The starting design is a 67-residue helical minibinder that lays its first two helices against a largely helical surface of the target, a predicted ribbon-helix-helix DNA-binding protein from Rhodospirillaceae.

Target sequence: MTIRKRSIVIAGHPTSVSLEDAFWDALADIARAEGRAVADIVTEVDARRAVEPASGPGNLSSALRVHILTWWRAQSRLVDPTTPPPPGDPLPSTDTPASRV

Starting binder: SPAEMQFYVEDLQFFIDNLKRGPNAPGAPKMRRLLIALLSYVKEREEELTGEQRRIVRRVERELAAV

Computed backbone of the complex, before any changes:
Amino acid sequence: MTIRKRSIVIAGHPTSVSLEDAFWDALADIARAEGRAVADIVTEVDARRAVEPASGPGNLSSALRVHILTWWRAQSRLVDPTTPPPPGDPLPSTDTPASRV
Amino acid sequence: SPAEMQFYVEDLQFFIDNLKRGPNAPGAPKMRRLLIALLSYVKEREEELTGEQRRIVRRVERELAAV
């Protein structure tokens, strides 16, 4: 697998993001499922990462991999397509993460 | 970081188990691609893994080849 570097503008700042193609594809799938641009998801993950205490100033690429894997694990808990997904909000923390940016 | 690597190792186990249970599920091709990419990422950073984590990674790699 080859890591691909892309420049994403976050709050007016070009930011370099390096992810494997499969992670880029998975991120595009999340964007499509949520009706959002990839850049908007990246911006949200970056902002959420900055709000978390500095328990490790992991780079943005690491935070994106964690986000993508967490999202896909949640989808994979419904691995059998004959089982409809729950109608509720499956993953939110007890916080309102999107609004804290 | 050690916590990040442990998270990835757990993800590898989760995804391989799902592929083995449902190799024909609609999401299986994407899950396989993601698992392959994660394996590649983790293998490039073997020095960050414990011996136990390395054994788990090699098991997942063998199981993926069999799926």

The binder's F7, Y8, F15, L34 and L38 gather around the target's L69, with the target's F23 and W72 on either side. The binder's D11, K30 and R33 form salt bridges with the target's R73, D29 and D25, respectively.

All structures and binding changes here are computational predictions, not observations. Each trial modifies the incumbent, the best design so far. Substituted residues are always the binder's, and their contact partners the target's.

## Trial 1

E4→Q alters a hydrogen-bond partner of S62, F15→I shrinks a residue against L69, W72 and R73, and A37→Y enlarges one against E20 and F23. The predicted loss is large, with no reliable pose. Tyrosine may crowd alanine's niche, though any of the three could be responsible.

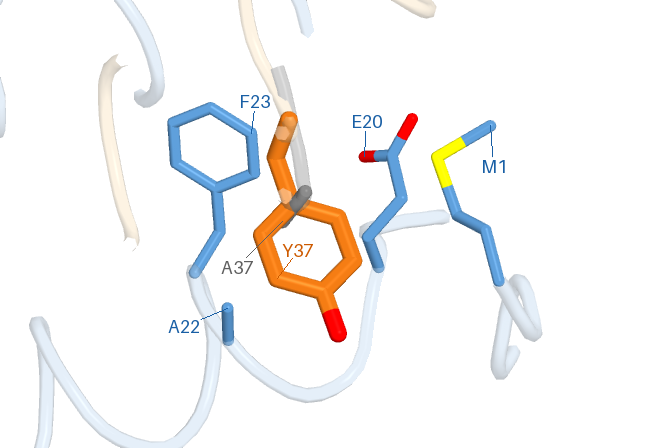
A37→Y near the target's E20 and F23, with the old side chain gray, the new one orange and target residues blue. Dashes in these pictures mark polar contacts in a single prediction; the text follows the consensus of the predictions, so the two can differ.

## Trial 2

Y8→L, F14→W and Y41→R replace aromatics: Y8 lies on R65 and L69, F14 on R73, S76 and R77, and Y41 hydrogen-bonds to R65. The variant comes out far behind in the prediction and cannot be placed confidently. Arginine facing the target's R65 is one plausible liability.

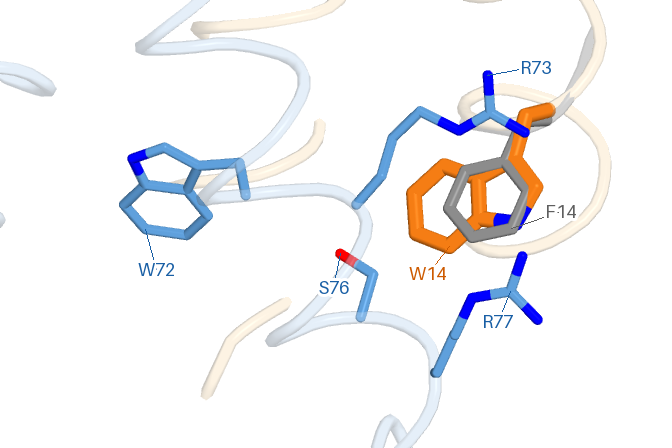
F14→W, overlaid on the earlier pose, with the target's W72, R73, S76 and R77.

## Trial 3

F7→Y adds a hydroxyl by V66 and L69, F14→R changes the ring on R73, N18→L replaces a residue grazing S76, and R33→Y removes the bridge to D25. Predicted affinity is much lower, and the pose uncertain. Position 14 may tolerate positive charge poorly among the target's arginines.

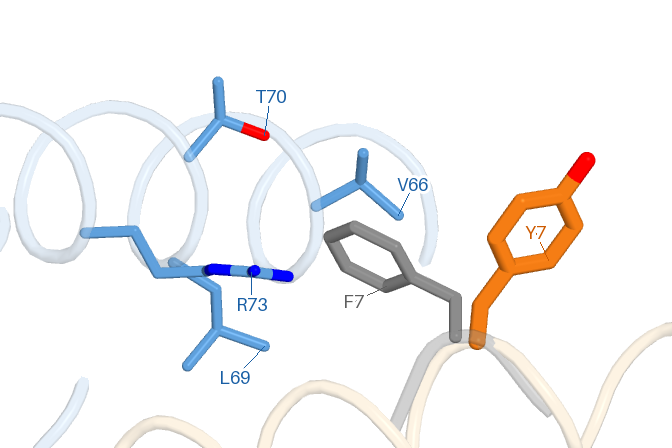
F7→Y, overlaid on the earlier pose, with the target's V66, L69, T70 and R73.

## Trial 4

K30→M and R33→M remove the bridges to D29 and D25, L38→F adds bulk against F23 and L69, and Y41→D replaces the ring on R65. The predicted effect is strongly negative. Without a trustworthy pose, lost charge pairing and crowding cannot be told apart.

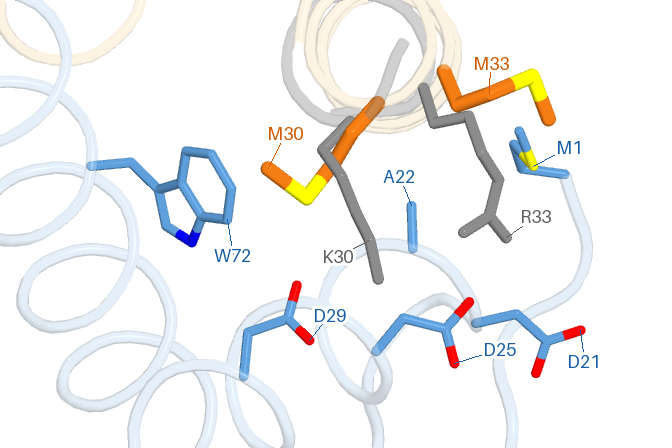
K30→M and R33→M, overlaid on the earlier pose, near the target's D25, D29 and W72.

## Trial 5

Y41→H changes the ring on R65, while R21→A and E47→S affect residues without steady target contact. This comes out ahead in the prediction and becomes the incumbent. H41 stays against R65 and hydrogen-bonds to E20, while the binder's A21 grazes L78 and its N18 now packs there. A compact polar ring may suit this charged corner, though its contribution is not isolated.

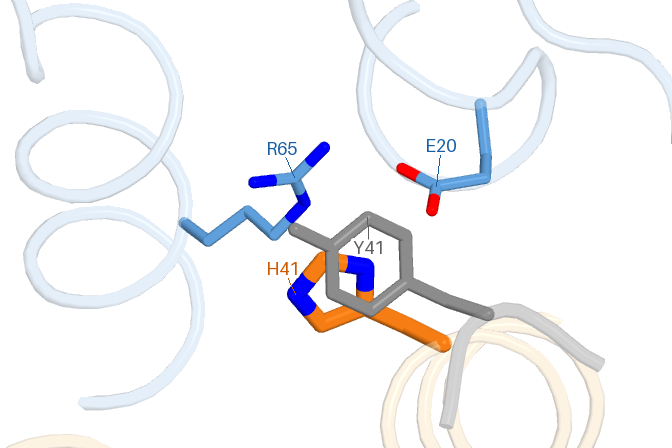
Y41→H between the target's E20 and R65.

## Trial 6

D11→S removes the bridge to R73, F15→L trims the residue on L69, W72 and R73, N18→Q lengthens one bonded to L78's backbone, and G27→R adds a side chain where there was no steady contact. Predicted affinity is higher, and all four carry forward.

S11 hydrogen-bonds to R73, L15 and Q18 touch the target only lightly, and the binder's H41 loses its bond to E20. R27 and the binder's M31 now lie against W72, so better coverage of that tryptophan may outweigh the losses.

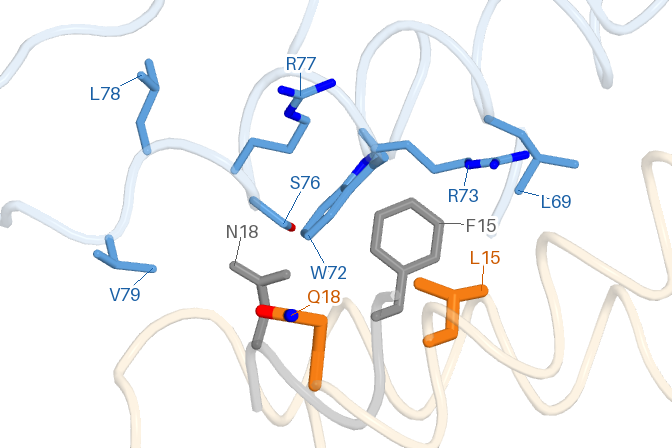
F15→L and N18→Q near the target's L69, W72, S76 and L78.

## Trial 7

E4→A deletes the bond to S62, R27→L changes a neighbor of W72, and A37→Y again enlarges the residue on E20 and F23. A large predicted loss follows, with no dependable pose. The recurrence of tyrosine at 37 strengthens the suspicion that space there is tight.

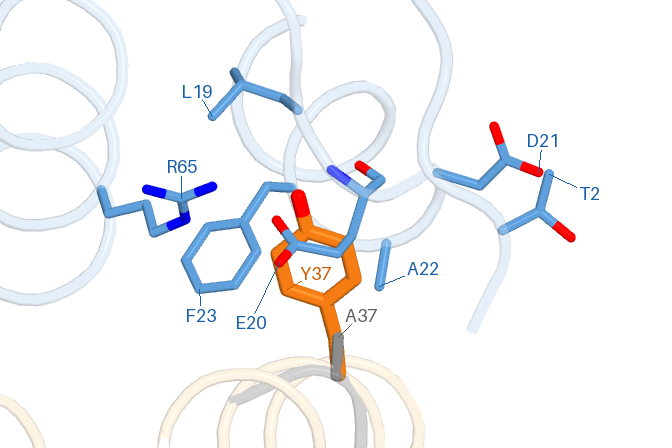
A37→Y, overlaid on the earlier pose, near the target's E20, A22 and F23.

## Trial 8

F7→L shrinks the residue on V66, L69 and T70, and Y8→F drops a hydroxyl near R65 and L69. R27→Y and H41→N change contacts with W72 and R65, respectively. The variant comes out behind in the prediction.

F8 adds V66 and Y27 keeps W72, but L7 retains only V66, N41 merely brushes E20 and R65, and the binder's S11 loses its bond to R73. Thinner packing at 7 and 41 is a likely cause.

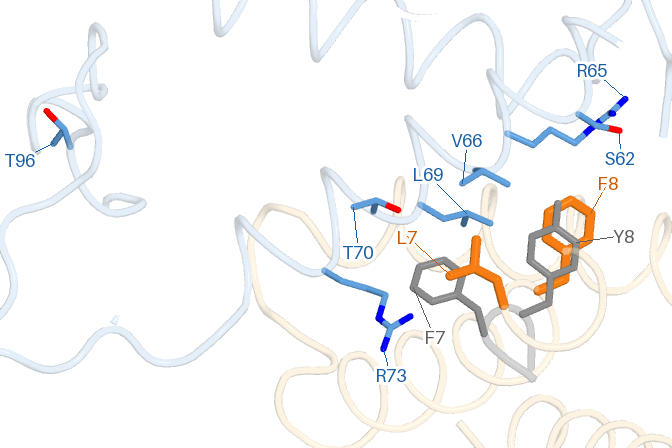
Y8→F and F7→L by the target's R65, V66, L69 and T70.

## Trial 9

S11→D restores an acid by R73, M31→E puts another against W72, and A66→N lies away from the interface. Predicted affinity is about the same, so the incumbent stays. D11 recovers the salt bridge and E31 hydrogen-bonds to W72, but such pairings may only repay the cost of taking charges out of water.

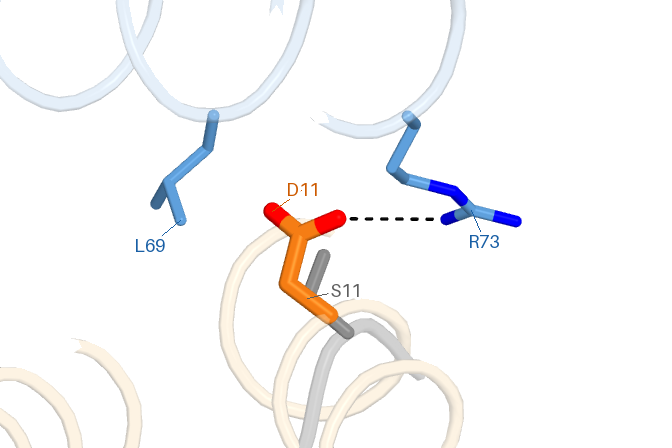
S11→D beside the target's L69 and R73.

## Trial 10

F7→Y modifies the ring on V66, L69 and T70, Q18→T shortens a residue grazing S76, and R33→Y replaces the one on A22 and D25. The predicted effect is neutral.

Y7 hydrogen-bonds to T70 and R73 and reaches P90 and P97, but leaves L69. Y33 trades its bridge for packing on M1, D21 and A22, and the binder's H41 regains E20. Both tyrosines appear tolerable, shifting suspicion in trial 3 toward positions 14 and 18.

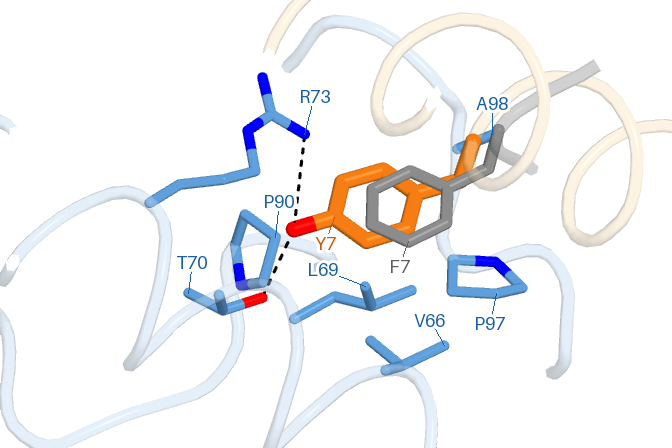
F7→Y with the target's V66, T70, R73, P90 and P97.

## Trial 11

A37→F and L38→Y enlarge neighbors that rest on F23 and also touch E20 and L69, respectively. Predicted affinity is far lower.

F37 reaches M1 and A22, and Y38 reaches I68 and bonds to R65's backbone. Yet the binder's E4 loses S62, its R33 loses A22 and D25, and its E44 approaches the like-charged E20. The rings probably wedge the helix out of position, costing more than they add.

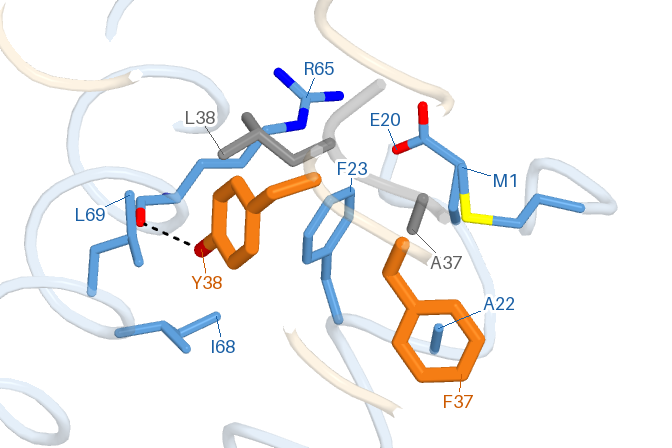
L38→Y and A37→F around the target's F23, R65, I68 and L69.

## Trial 12

M31→A trims a residue on W72, and I56→T changes one in the third helix, without steady target contact. The result is a predicted gain and a new incumbent.

A31 still touches W72, the binder's L15 and Q18 now pack there too, and Q18 hydrogen-bonds to it, although the binder's L34 leaves L69. Removing methionine plausibly lets the tryptophan nestle between the helices, but T56 may also contribute.

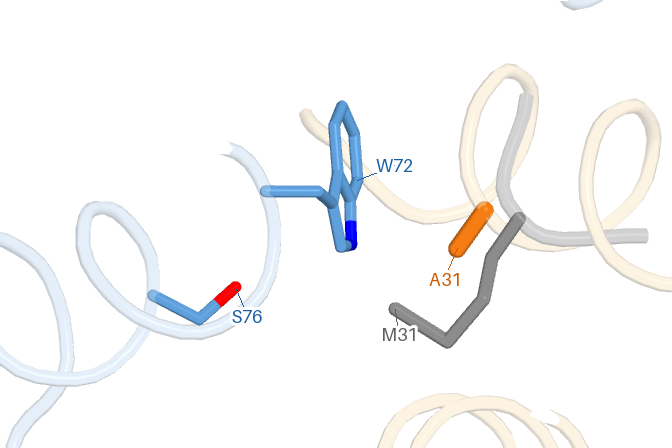
M31→A near the target's W72 and S76.

## Trial 13

Y8→F removes the hydroxyl near R65 and L69, alongside the noncontacting A66→Q. The prediction is essentially unchanged. F8 adds V66, while the binder's E4 loses its bond to S62 and its K30 stops packing on D29. The ring seems to matter more than the hydroxyl.

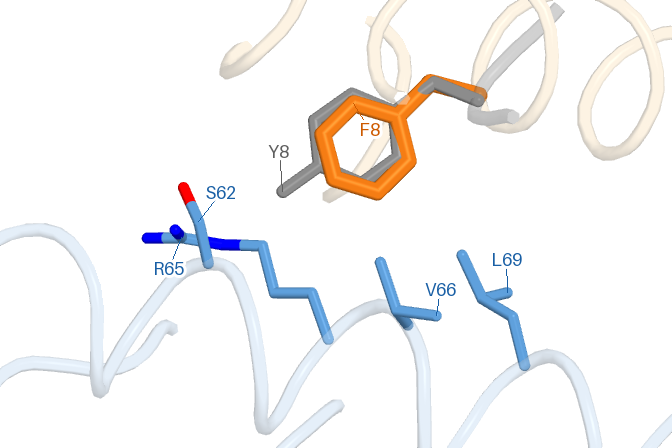
Y8→F with the target's S62, R65, V66 and L69.

## Trial 14

E10→Y replaces a residue skimming R73, R33→H alters D25's partner, and L34→E puts an acid against A22, F23, A26 and W72. The design falls far behind in the prediction, with no convincing pose. Burying a carboxylate in that nonpolar patch is the likeliest explanation.

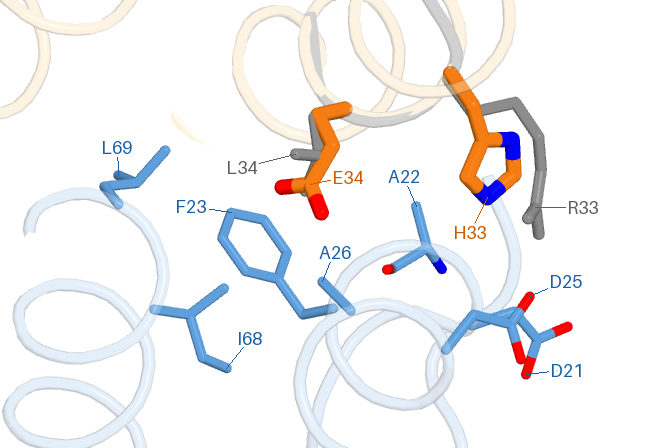
L34→E and R33→H, overlaid on the earlier pose, near the target's A22, F23, D25 and A26.

## Trial 15

E4→D shortens S62's partner, S11→T adds a methyl by L69 and R73, and D17→G changes a noncontacting residue. There is no clear predicted gain or loss. T11 keeps the bond to R73 and adds packing there, while D4 only grazes S62 and V66, suggesting that the S62 bond is dispensable.

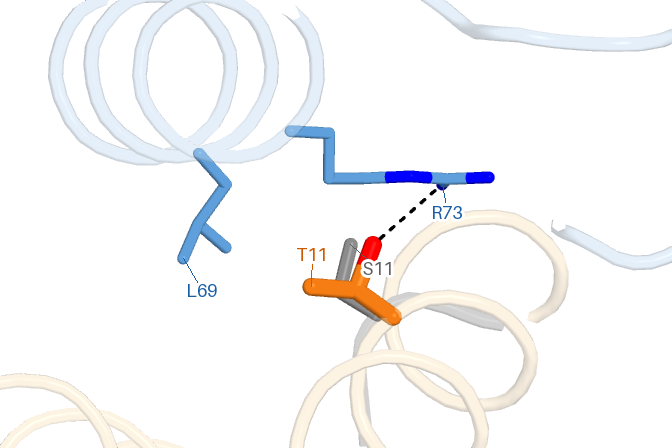
S11→T beside the target's L69 and R73.

## Trial 16

S11→A removes the hydroxyl bonded to R73, and R27→A strips a side chain now spanning W72, Q75 and S76. R33→Y replaces D25's partner, and L38→K introduces charge against F23 and L69. The predicted loss is large, and the pose unresolved. Lysine in a hydrophobic site near the target's R65 is the leading suspect.

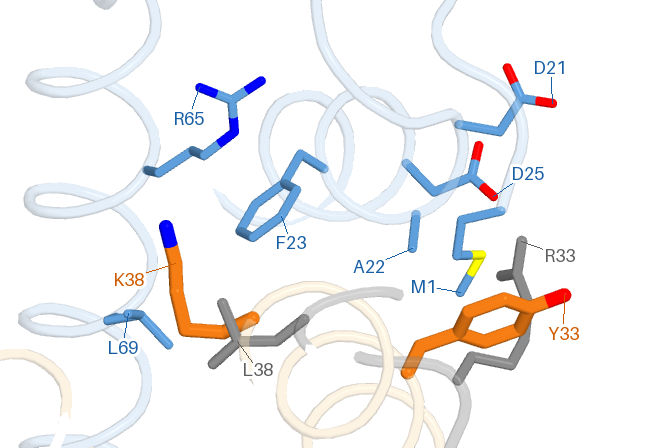
L38→K and R33→Y near the target's F23, D25, R65 and L69.

## Trial 17

S11→Q lengthens R73's partner, L15→F enlarges a residue on W72, and Q18→L removes hydrogen bonds to W72 and S76. The predicted effect is negative. Q11 keeps its bond, F15 adds L69 and L18 still touches W72, but the binder's K30 no longer packs on D29 or W72. Crowding and lost polar contacts around the tryptophan could both contribute.

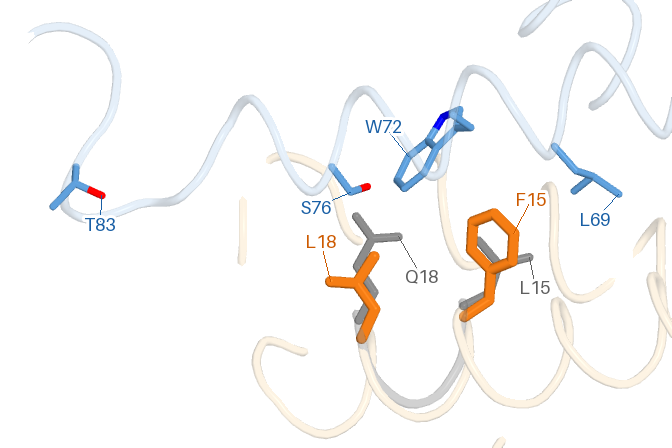
Q18→L and L15→F by the target's L69, W72 and S76.

## Trial 18

E4→Q neutralizes S62's partner, and R33→F replaces the arginine on A22 and D25. Predicted affinity holds level. Both new side chains make only glancing contact, so neither the S62 bond nor the D25 bridge seems essential. That also makes Q4 an unlikely culprit in trial 1.

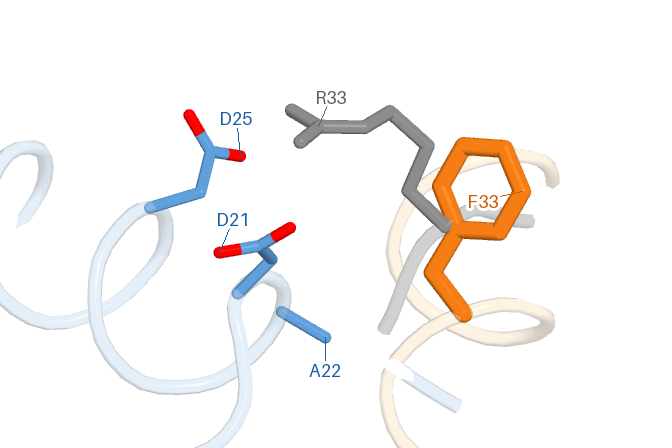
R33→F near the target's D21, A22 and D25.

## Trial 19

E10→R reverses a charge skimming R73, R27→L replaces the residue across W72, Q75 and S76, and R33→Y removes the D25 bridge. The variant draws level in the prediction, and the incumbent stays.

R10 reaches P87, L27 keeps only W72, Y33 lies on M1, D21 and A22, and the binder's F14 gains W72. New packing may offset the lost polar contacts.

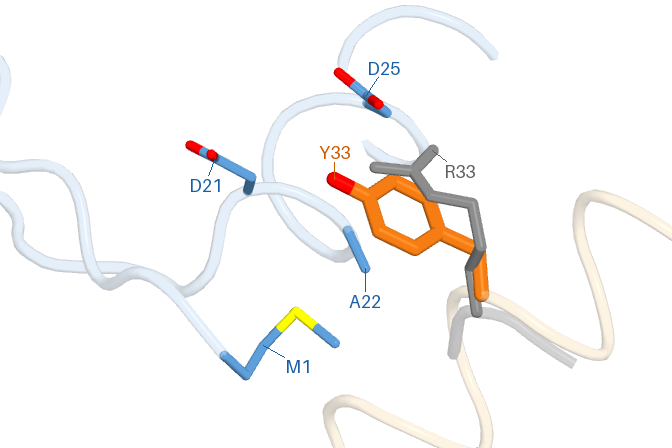
R33→Y with the target's M1, D21, A22 and D25.

## What the target wants

The best design comes from trial 12, with a confidently modelled interface and much higher predicted affinity than the start. It carries D11→S, F15→L, N18→Q, R21→A, G27→R, M31→A, Y41→H, E47→S and I56→T.

Final binder: SPAEMQFYVESLQFLIDQLKAGPNAPRAPKARRLLIALLSHVKERESELTGEQRRTVRRVERELAAV

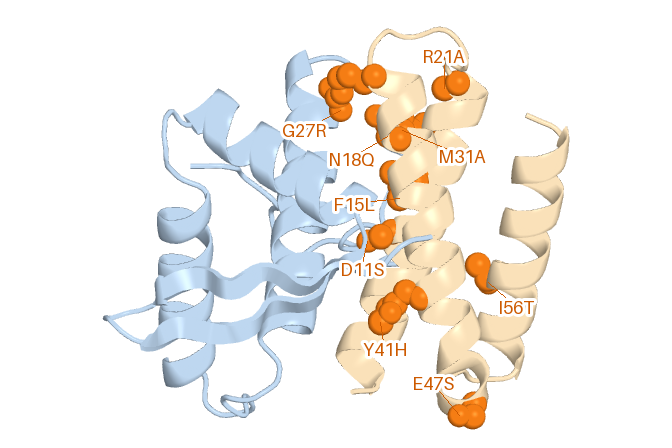
The final complex, with the target pale blue, the binder pale orange and side chains changed from the start as orange spheres.

The predictions favor a close hydrophobic fit over the target's F23, V66, L69 and W72. On the binder, that means aromatics at 7 and 8, phenylalanine at 14, leucines at 34 and 38, and alanine at 37. The target's W72 appears best enclosed by the binder's modest L15 and A31, with Q18 hydrogen-bonding and R27 and K30 alongside. Position 11 suits a small polar partner for the target's R73, and 41 a histidine against its R65. Binder positions 4 and 33 are more forgiving.

Avoid aromatics at 37 or 38, charges at 34 or 38, and arginine or tryptophan at 14. Each accompanies a large predicted loss, though always together with other substitutions. Extra contacts alone are a poor guide, especially when they disturb the existing fit.